The starting design was a 91-residue minibinder that lay with its second and third helices against a loop-rich surface of its target, a transposase family protein from Staphylococcus.

The target sequence was: MSNCIAETLEIKDENIILENRVERFSNGYITAKCYFGTLTYTPNHCENCGFPNENHRIVKNGKRQILIKVPKVSEVPTYISLKKQRFLCRQCHSTFVAQSEIVDKHCVISNNTKK

The starting binder sequence was: SIIMIIKKILRYLKYVYKKLKKYDAKYARNWYKSLRKELIRIMRIYKKEKKEAIRKTKKIRSAVTYMLKKHKKYQKKLKRLLNILLNMLQN

Predicted structure:
């Protein structure tokens, strides 16, 4: 399922899992399509202290949602609403968020405040 | 001695911290505090908990490799000192 949508969107990150879901969304001037996904993995090290994730010392701690703009699909402006996994490091007691080059390469449109 | 090599590692770690904090003070402080804490623990336990001291030393070496991947000069020296410590703990 995610493979077909991932291929359509040209997503080359195994840590991004796309839902079989697409919705239209408008800002009053254009209509765009939005796909939905989650960026998660098991980190090998804490991003803050560097200690390795031994004995599950890095645990999941909620998610942070962002909206990214990706290349048009079928001539329609296309976005991904991406939930990024947050992590807690029990060694240093800090938090960090899952990373992907896909997020780094695309324009991030913040402030999706849905509850 | 094991104490002397740990103190040498701590001195160089503080030097690296001072050099890196000008780029990202919060990151460098968190990294430095975490590694310093573990090195102090090794000093306390190495005589009675040798296996755990070895495990902690390997953990610190892994953290140094990861956190200093863009600062190869500092990474290499710290890893060299940690390898000396590890060899002393294993013998």
């Amino acid at each position: 399922m995610s493979n077909c949508i991932a291929e359509t969107l040209e997503i080359k990150d195994e840590n991004i899992i796309l839902e079989n879901r697409v919705e239209r969304f408008s800002n009053g001037y254009i209509t765009a399509k939005c796909y939905f996904g989650t960026l998660t993995y098991t980190p090998n090290h804490c991003e803050n202290c560097g200690f390795p994730n031994e004995n599950h010392r890095i645990v999941k701690n909620g998610k942070r949602q962002i909206l990214i703009k990706v290349p048009k699909v079928s001539e329609v402006p296309t976005y991904i609403s991406l939930k990024k996994q947050r992590f807690l490091c029990r060694q240093c007691h800090s938090t960090f968020v899952a990373q992907s080059e896909i997020v780094d390469k695309h324009c991030v449109i913040s402030n999706n405040t849905k509850k | 001695s094991i104490i002397m090599i740990i103190k040498k590692i701590l001195r160089y770690l503080k030097y690296v911290y001072k050099k890196l904090k000008k780029y990202d003070a919060k990151y460098a402080r968190n990294w430095y505090k975490s590694l310093r804490k573990e090195l102090i623990r090794i000093m306390r336990i190495y005589k009675k908990e040798k296996k755990e001291a070895i495990r902690k030393t390997k953990k610190i070496r892994s953290a140094v490799t990861y956190m200093l991947k863009k600062h190869k000069k500092y990474q290499k020296k710290l890893k060299r000192l940690l390898n000396i410590l590890l060899n002393m703990l294993q013998n």

From the second helix, the binder's Ser34, Leu35 and Glu38 met the target's Phe51, as did Lys59, Ile60 and Ala63 from the third. Further along that helix, Tyr66 and Met67 rested against the target loop running from His45 to Gly50. All structures and effects described here came from computation and remain plausible but untested predictions. Each variant was built on, and compared with, the incumbent, the best design up to that point.

Swapped into the starting design, glutamate in place of Leu35 impaired predicted binding. The leucine had rested against the target's Phe51, whereas the variant could not be placed on the target with confidence. A charged group is costly to bury beside an aromatic ring, which may explain the loss.

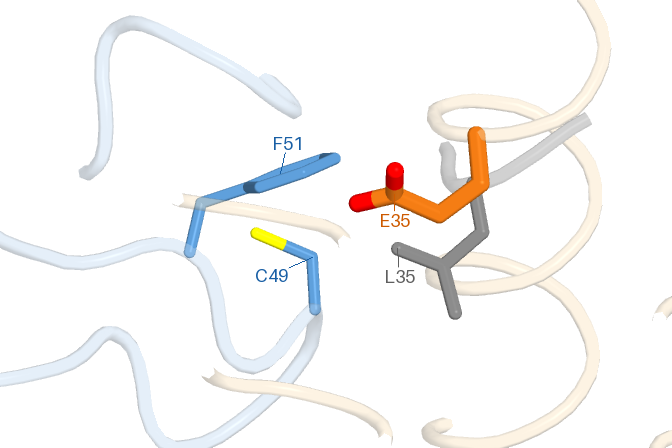
Glutamate (orange) in place of Leu35 (gray), overlaid on the earlier design's pose, with the target's Cys49 and Phe51 in blue. These views use one predicted model apiece and draw its polar contacts as dashes; the text counts only contacts that most of the models share.

Histidine in place of Ala63 was predicted to render the binder less potent. The alanine had sat against the target's Gly50 and Phe51, and no reliable arrangement emerged for the variant. Probably an imidazole ring needed more room than this close approach allowed.

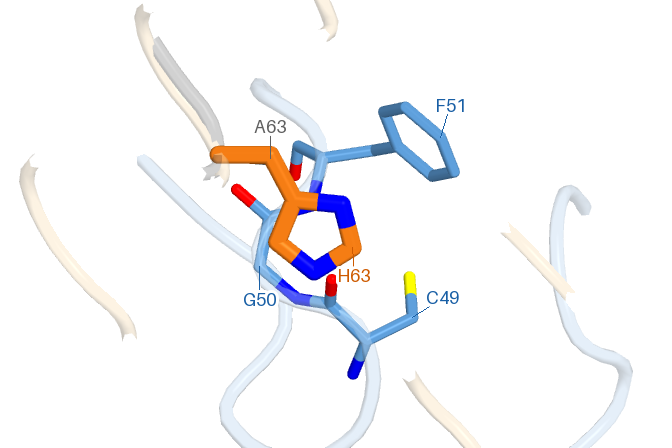
Histidine in place of Ala63, overlaid on the earlier pose, with the target's Cys49, Gly50 and Phe51.

With isoleucine in place of Leu35, the computed affinity was higher. Both side chains touched the target's Phe51, and the binder's Asn30 gained a contact with the target's Asn48. Isoleucine is similarly hydrophobic but branches nearer the backbone, a shape that may have seated the helix better. This variant became the incumbent.

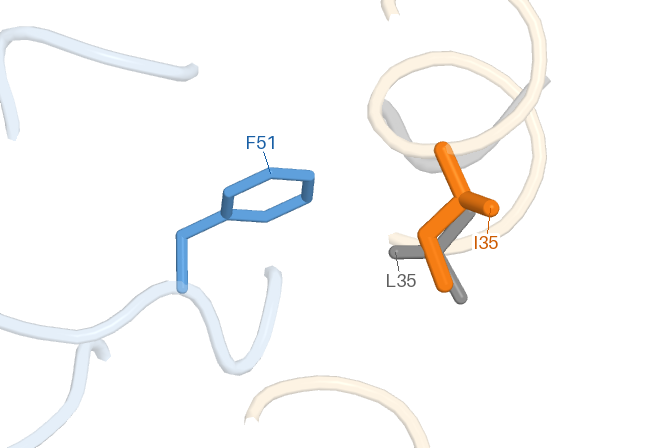
Isoleucine in place of Leu35, beside the target's Phe51.

With glutamate in place of Lys59, the binder was expected to grip the target better. Like the lysine, the glutamate lay along the target's Phe51 and Pro52, but it also formed a salt bridge with Arg57. That pairing apparently outweighed the like charges now close together: Glu59 near the target's Glu54, and the binder's Arg55 near the target's Arg57. The swap was carried forward.

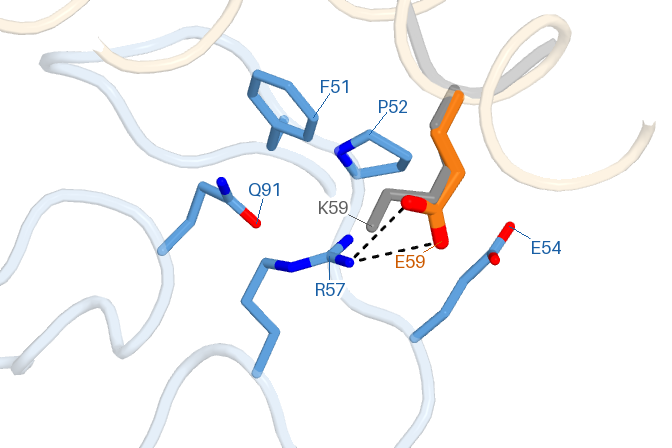
Glutamate in place of Lys59, with the target's Phe51, Pro52, Glu54, Arg57 and Gln91.

With valine in place of Ile35, modelled binding held steady. Valine retained the contact with the target's Phe51, suggesting that isoleucine's extra carbon added little. The incumbent kept its isoleucine.

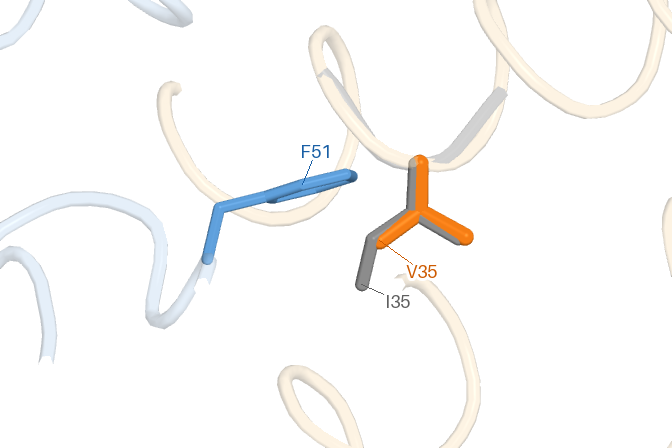
Valine in place of Ile35, beside the target's Phe51.

Introduced into the incumbent, proline in place of Ala63 severely impaired predicted binding. Proline still touched the target's Gly50 and Phe51, but the binder's Tyr66 lost its hydrogen bond to the target's Glu47. Lacking a backbone amide hydrogen, proline may have distorted the helix and shifted the tyrosine a turn further on.

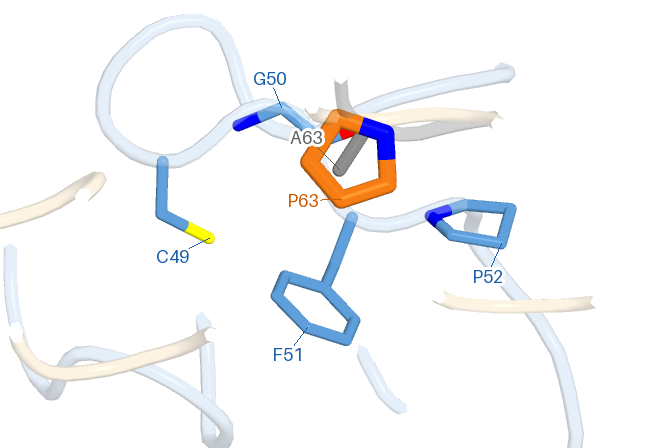
Proline in place of Ala63, with the target's Cys49, Gly50, Phe51 and Pro52.

Tyrosine in place of Ser34 was predicted to make the binder far less potent. Where serine had touched the target's Phe51, tyrosine lay against Cys49 and Cys92. The binder's Trp31 gained a backbone hydrogen bond with the target's Asn48, but its Ile35 and Met67 parted from the target's Phe51 and Asn48, respectively. The bulky ring seemed to have levered the binder out of position.

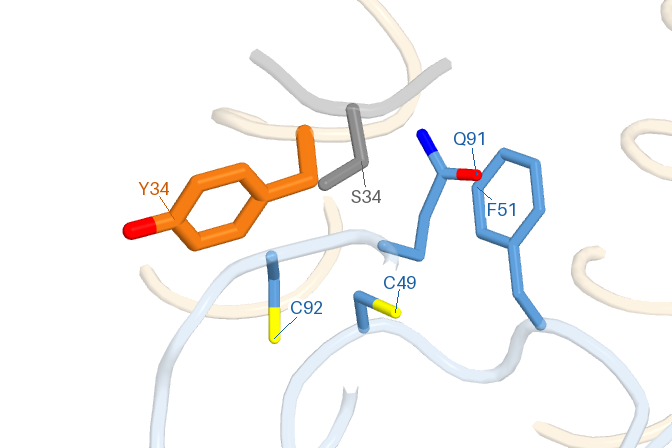
Tyrosine in place of Ser34, with the target's Cys49, Phe51, Gln91 and Cys92.

After three joint swaps, lysine in place of Tyr27, phenylalanine in place of Trp31 and valine in place of Ile35, the computed affinity was higher. Lys27 grazed the target's Glu47 and Asn48, where the tyrosine had made no lasting contact. Phe31 and Val35 preserved the contacts with the target's Cys49 and Phe51, respectively. Elsewhere, the binder's Lys26 gained a hydrogen bond to the backbone of the target's Thr95, and Asn30 reached the target's Cys49 and Cys92. Less bulk may have let the second helix settle closer, although no single swap could be credited, and valine alone had been neutral. All three passed into the new incumbent.

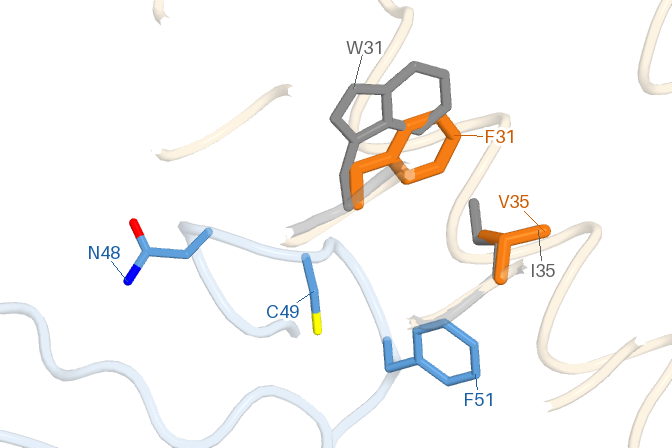
Phenylalanine in place of Trp31 and valine in place of Ile35, with the target's Asn48, Cys49 and Phe51.

With arginine in place of Lys27, the modelled grip on the target was about the same. Arginine exchanged a glancing contact for a hydrogen bond to the backbone of the target's Glu47. Such bonds compete with water, perhaps explaining the lack of gain, and Lys27 stayed.

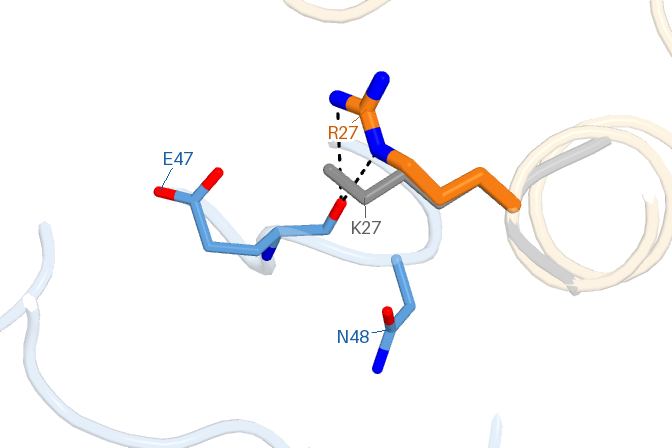
Arginine in place of Lys27, near the target's Glu47 and Asn48.

With serine in place of Phe31, isoleucine in place of Glu38 and glutamine in place of Glu59, predicted binding weakened greatly. Ser31 still met the target's Cys49, though with less nonpolar surface to offer. Ile38 touched the target's Phe51 and Gln91 but could not keep the hydrogen bond to the latter. Gln59 hydrogen-bonded to the target's Glu54 and Arg57, giving up the salt bridge and the contact with Pro52. Any of these losses could have contributed.

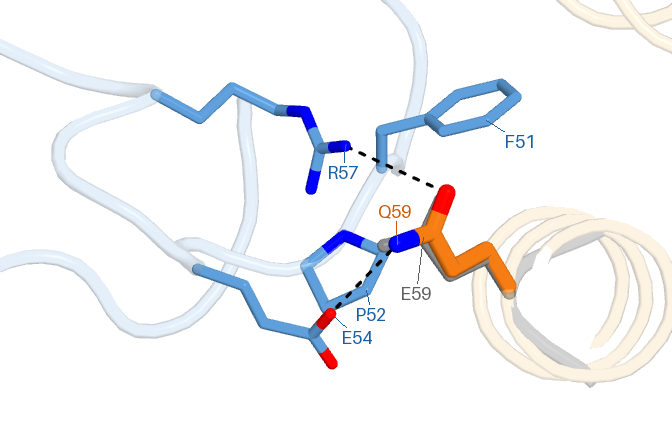
Glutamine in place of Glu59, with the target's Phe51, Pro52, Glu54 and Arg57.

Swapped into the incumbent, methionine in place of Ser34 impaired computed binding. It kept serine's contacts with the target's Cys49 and Phe51 and extended to Gln91 and Cys92. However, the binder's Lys26 lost its bond to the target's Thr95, and Asn30 left the target's Cys92. As with tyrosine, a larger residue here appeared to gain contacts at its neighbours' expense.

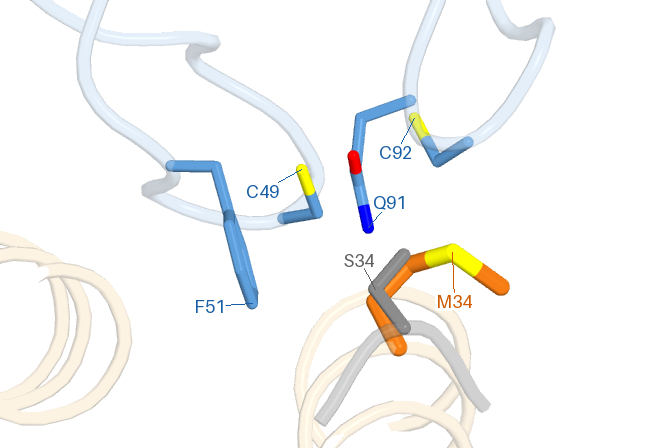
Methionine in place of Ser34, with the target's Cys49, Phe51, Gln91 and Cys92.

Together, tyrosine in place of Phe31, aspartate in place of Ser34 and phenylalanine in place of Tyr66 were predicted to leave the binder far less potent. Tyr31 stayed on the target's Cys49, and Asp34 added contacts that included a hydrogen bond to the target's Gln91. Phe66, having no hydroxyl, lost the bond to the target's Glu47, while the binder's Lys26 and Asn30 withdrew from the target's Thr95, Cys49 and Cys92. Burying a charge at position 34 may have been costly, but the swaps could not be judged separately.

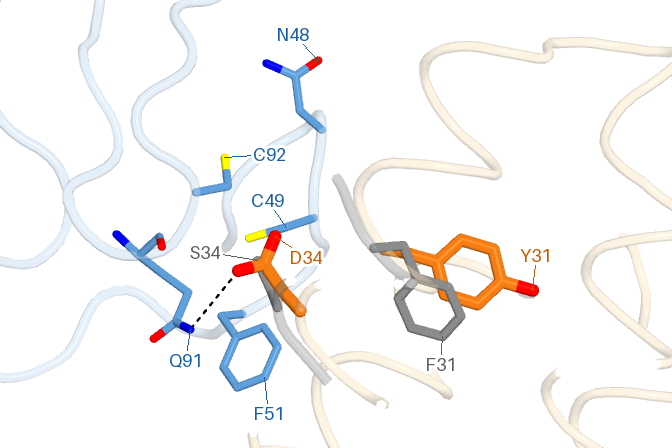
Aspartate in place of Ser34 and tyrosine in place of Phe31, with the target's Asn48, Cys49, Phe51, Gln91 and Cys92.

With lysine in place of Arg55, the expected affinity was essentially unchanged. The arginine had stood near the target's like-charged Arg57, whereas lysine merely brushed the target's Glu54 and Asn55. Any repulsion relieved was presumably minor, and the incumbent stood.

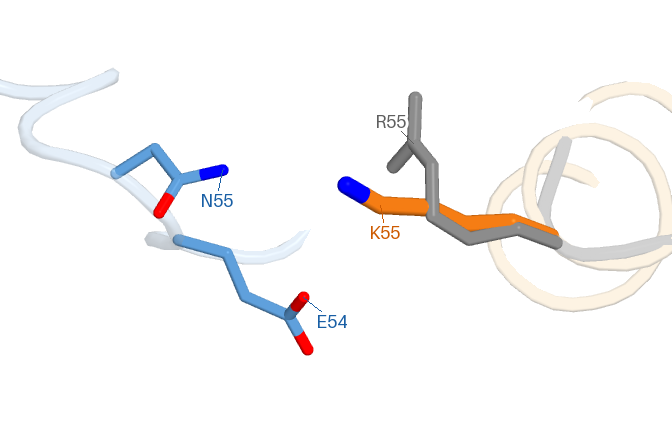
Lysine in place of the binder's Arg55, near the target's Glu54 and Asn55.

With glutamate in place of Lys27, alanine in place of Phe31 and phenylalanine in place of Tyr66, the binder was predicted to grip the target worse. Glu27 skimmed the target's Glu47 and Asn48, and Ala31 still reached the target's Cys49, though the binder's Ser34 no longer did. The hydrogen bonds from binder positions 66 and 26 to the target's Glu47 and Thr95 were again lost. Those losses or the reduced bulk at position 31 might have been responsible.

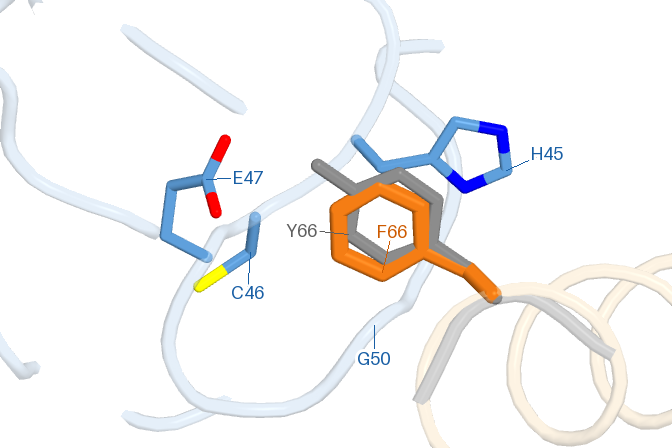
Phenylalanine in place of Tyr66, with the target's His45, Cys46, Glu47 and Gly50.

With tryptophan in place of Val35, modelled binding weakened. Tryptophan maintained contact with the target's Phe51 and hydrogen-bonded to the backbone of Cys49. Yet the binder's Lys26 let go of the target's Thr95, and Asn30 of the target's Cys49 and Cys92, suggesting that the large indole pushed that stretch of helix away.

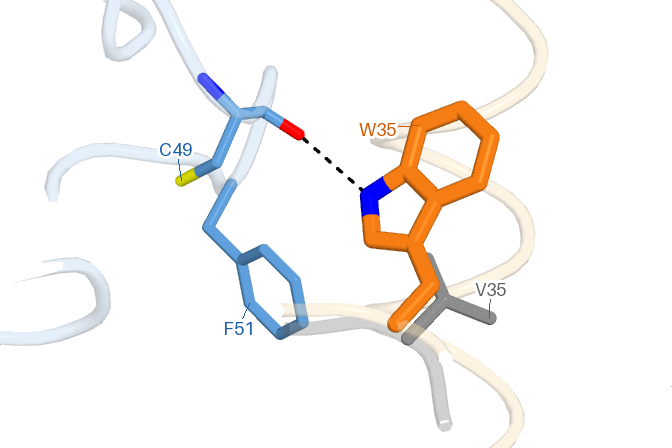
Tryptophan in place of Val35, with the target's Cys49 and Phe51.

Introduced into the incumbent, leucine in place of Asn30 did not appreciably alter predicted binding. Leucine kept the contacts with the target's Asn48 and Cys92 but not Cys49, and the binder's Lys26 lost its bond to the target's Thr95. Either nonpolar contact compensated, or that bond mattered little on its own. The swap was not retained.

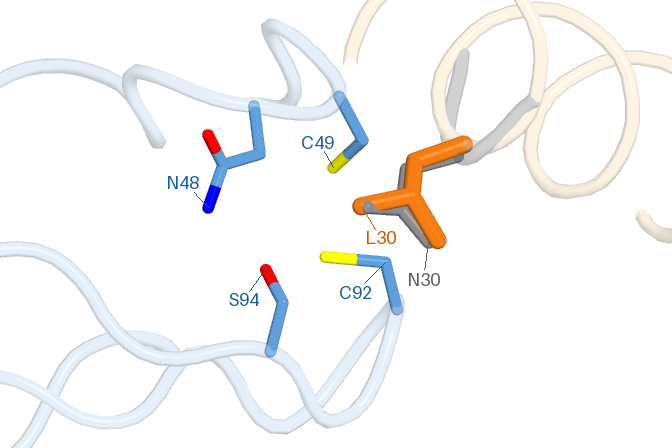
Leucine in place of Asn30, with the target's Asn48, Cys49, Cys92 and Ser94.

The best design overall carried lysine in place of Tyr27, phenylalanine in place of Trp31, valine in place of Leu35 and glutamate in place of Lys59. It was predicted to bind far better than the start, through a confidently modelled interface.

Its sequence was: SIIMIIKKILRYLKYVYKKLKKYDAKKARNFYKSVRKELIRIMRIYKKEKKEAIRKTKEIRSAVTYMLKKHKKYQKKLKRLLNILLNMLQN

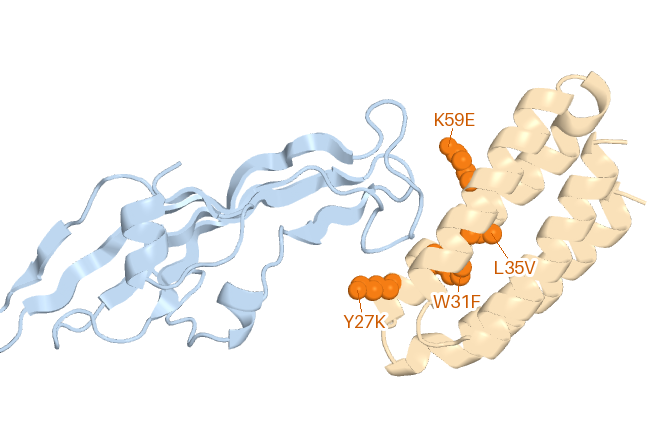
The final complex, with the target pale blue, the binder pale orange and side chains differing from the start as orange spheres.

Taken together, the predictions favoured a binder that fitted closely around the target's Phe51 and the loop preceding it. On the binder, this meant a compact, branched hydrophobe at position 35, either valine or isoleucine, and small residues at 34 and 63, here serine and alanine. Glutamate was preferred to lysine at 59, opposite the target's Arg57. The binder's Phe31, Glu38 and Tyr66, which engaged the target's Cys49, Gln91 and Glu47 respectively, also appeared worth keeping, although they were only ever changed alongside other positions. Binder positions 27, 30 and 55 tolerated the single swaps tried. The predictions disfavoured bulk at 34, histidine or proline at 63, and glutamate or tryptophan at 35, even where the larger side chain made new contacts of its own.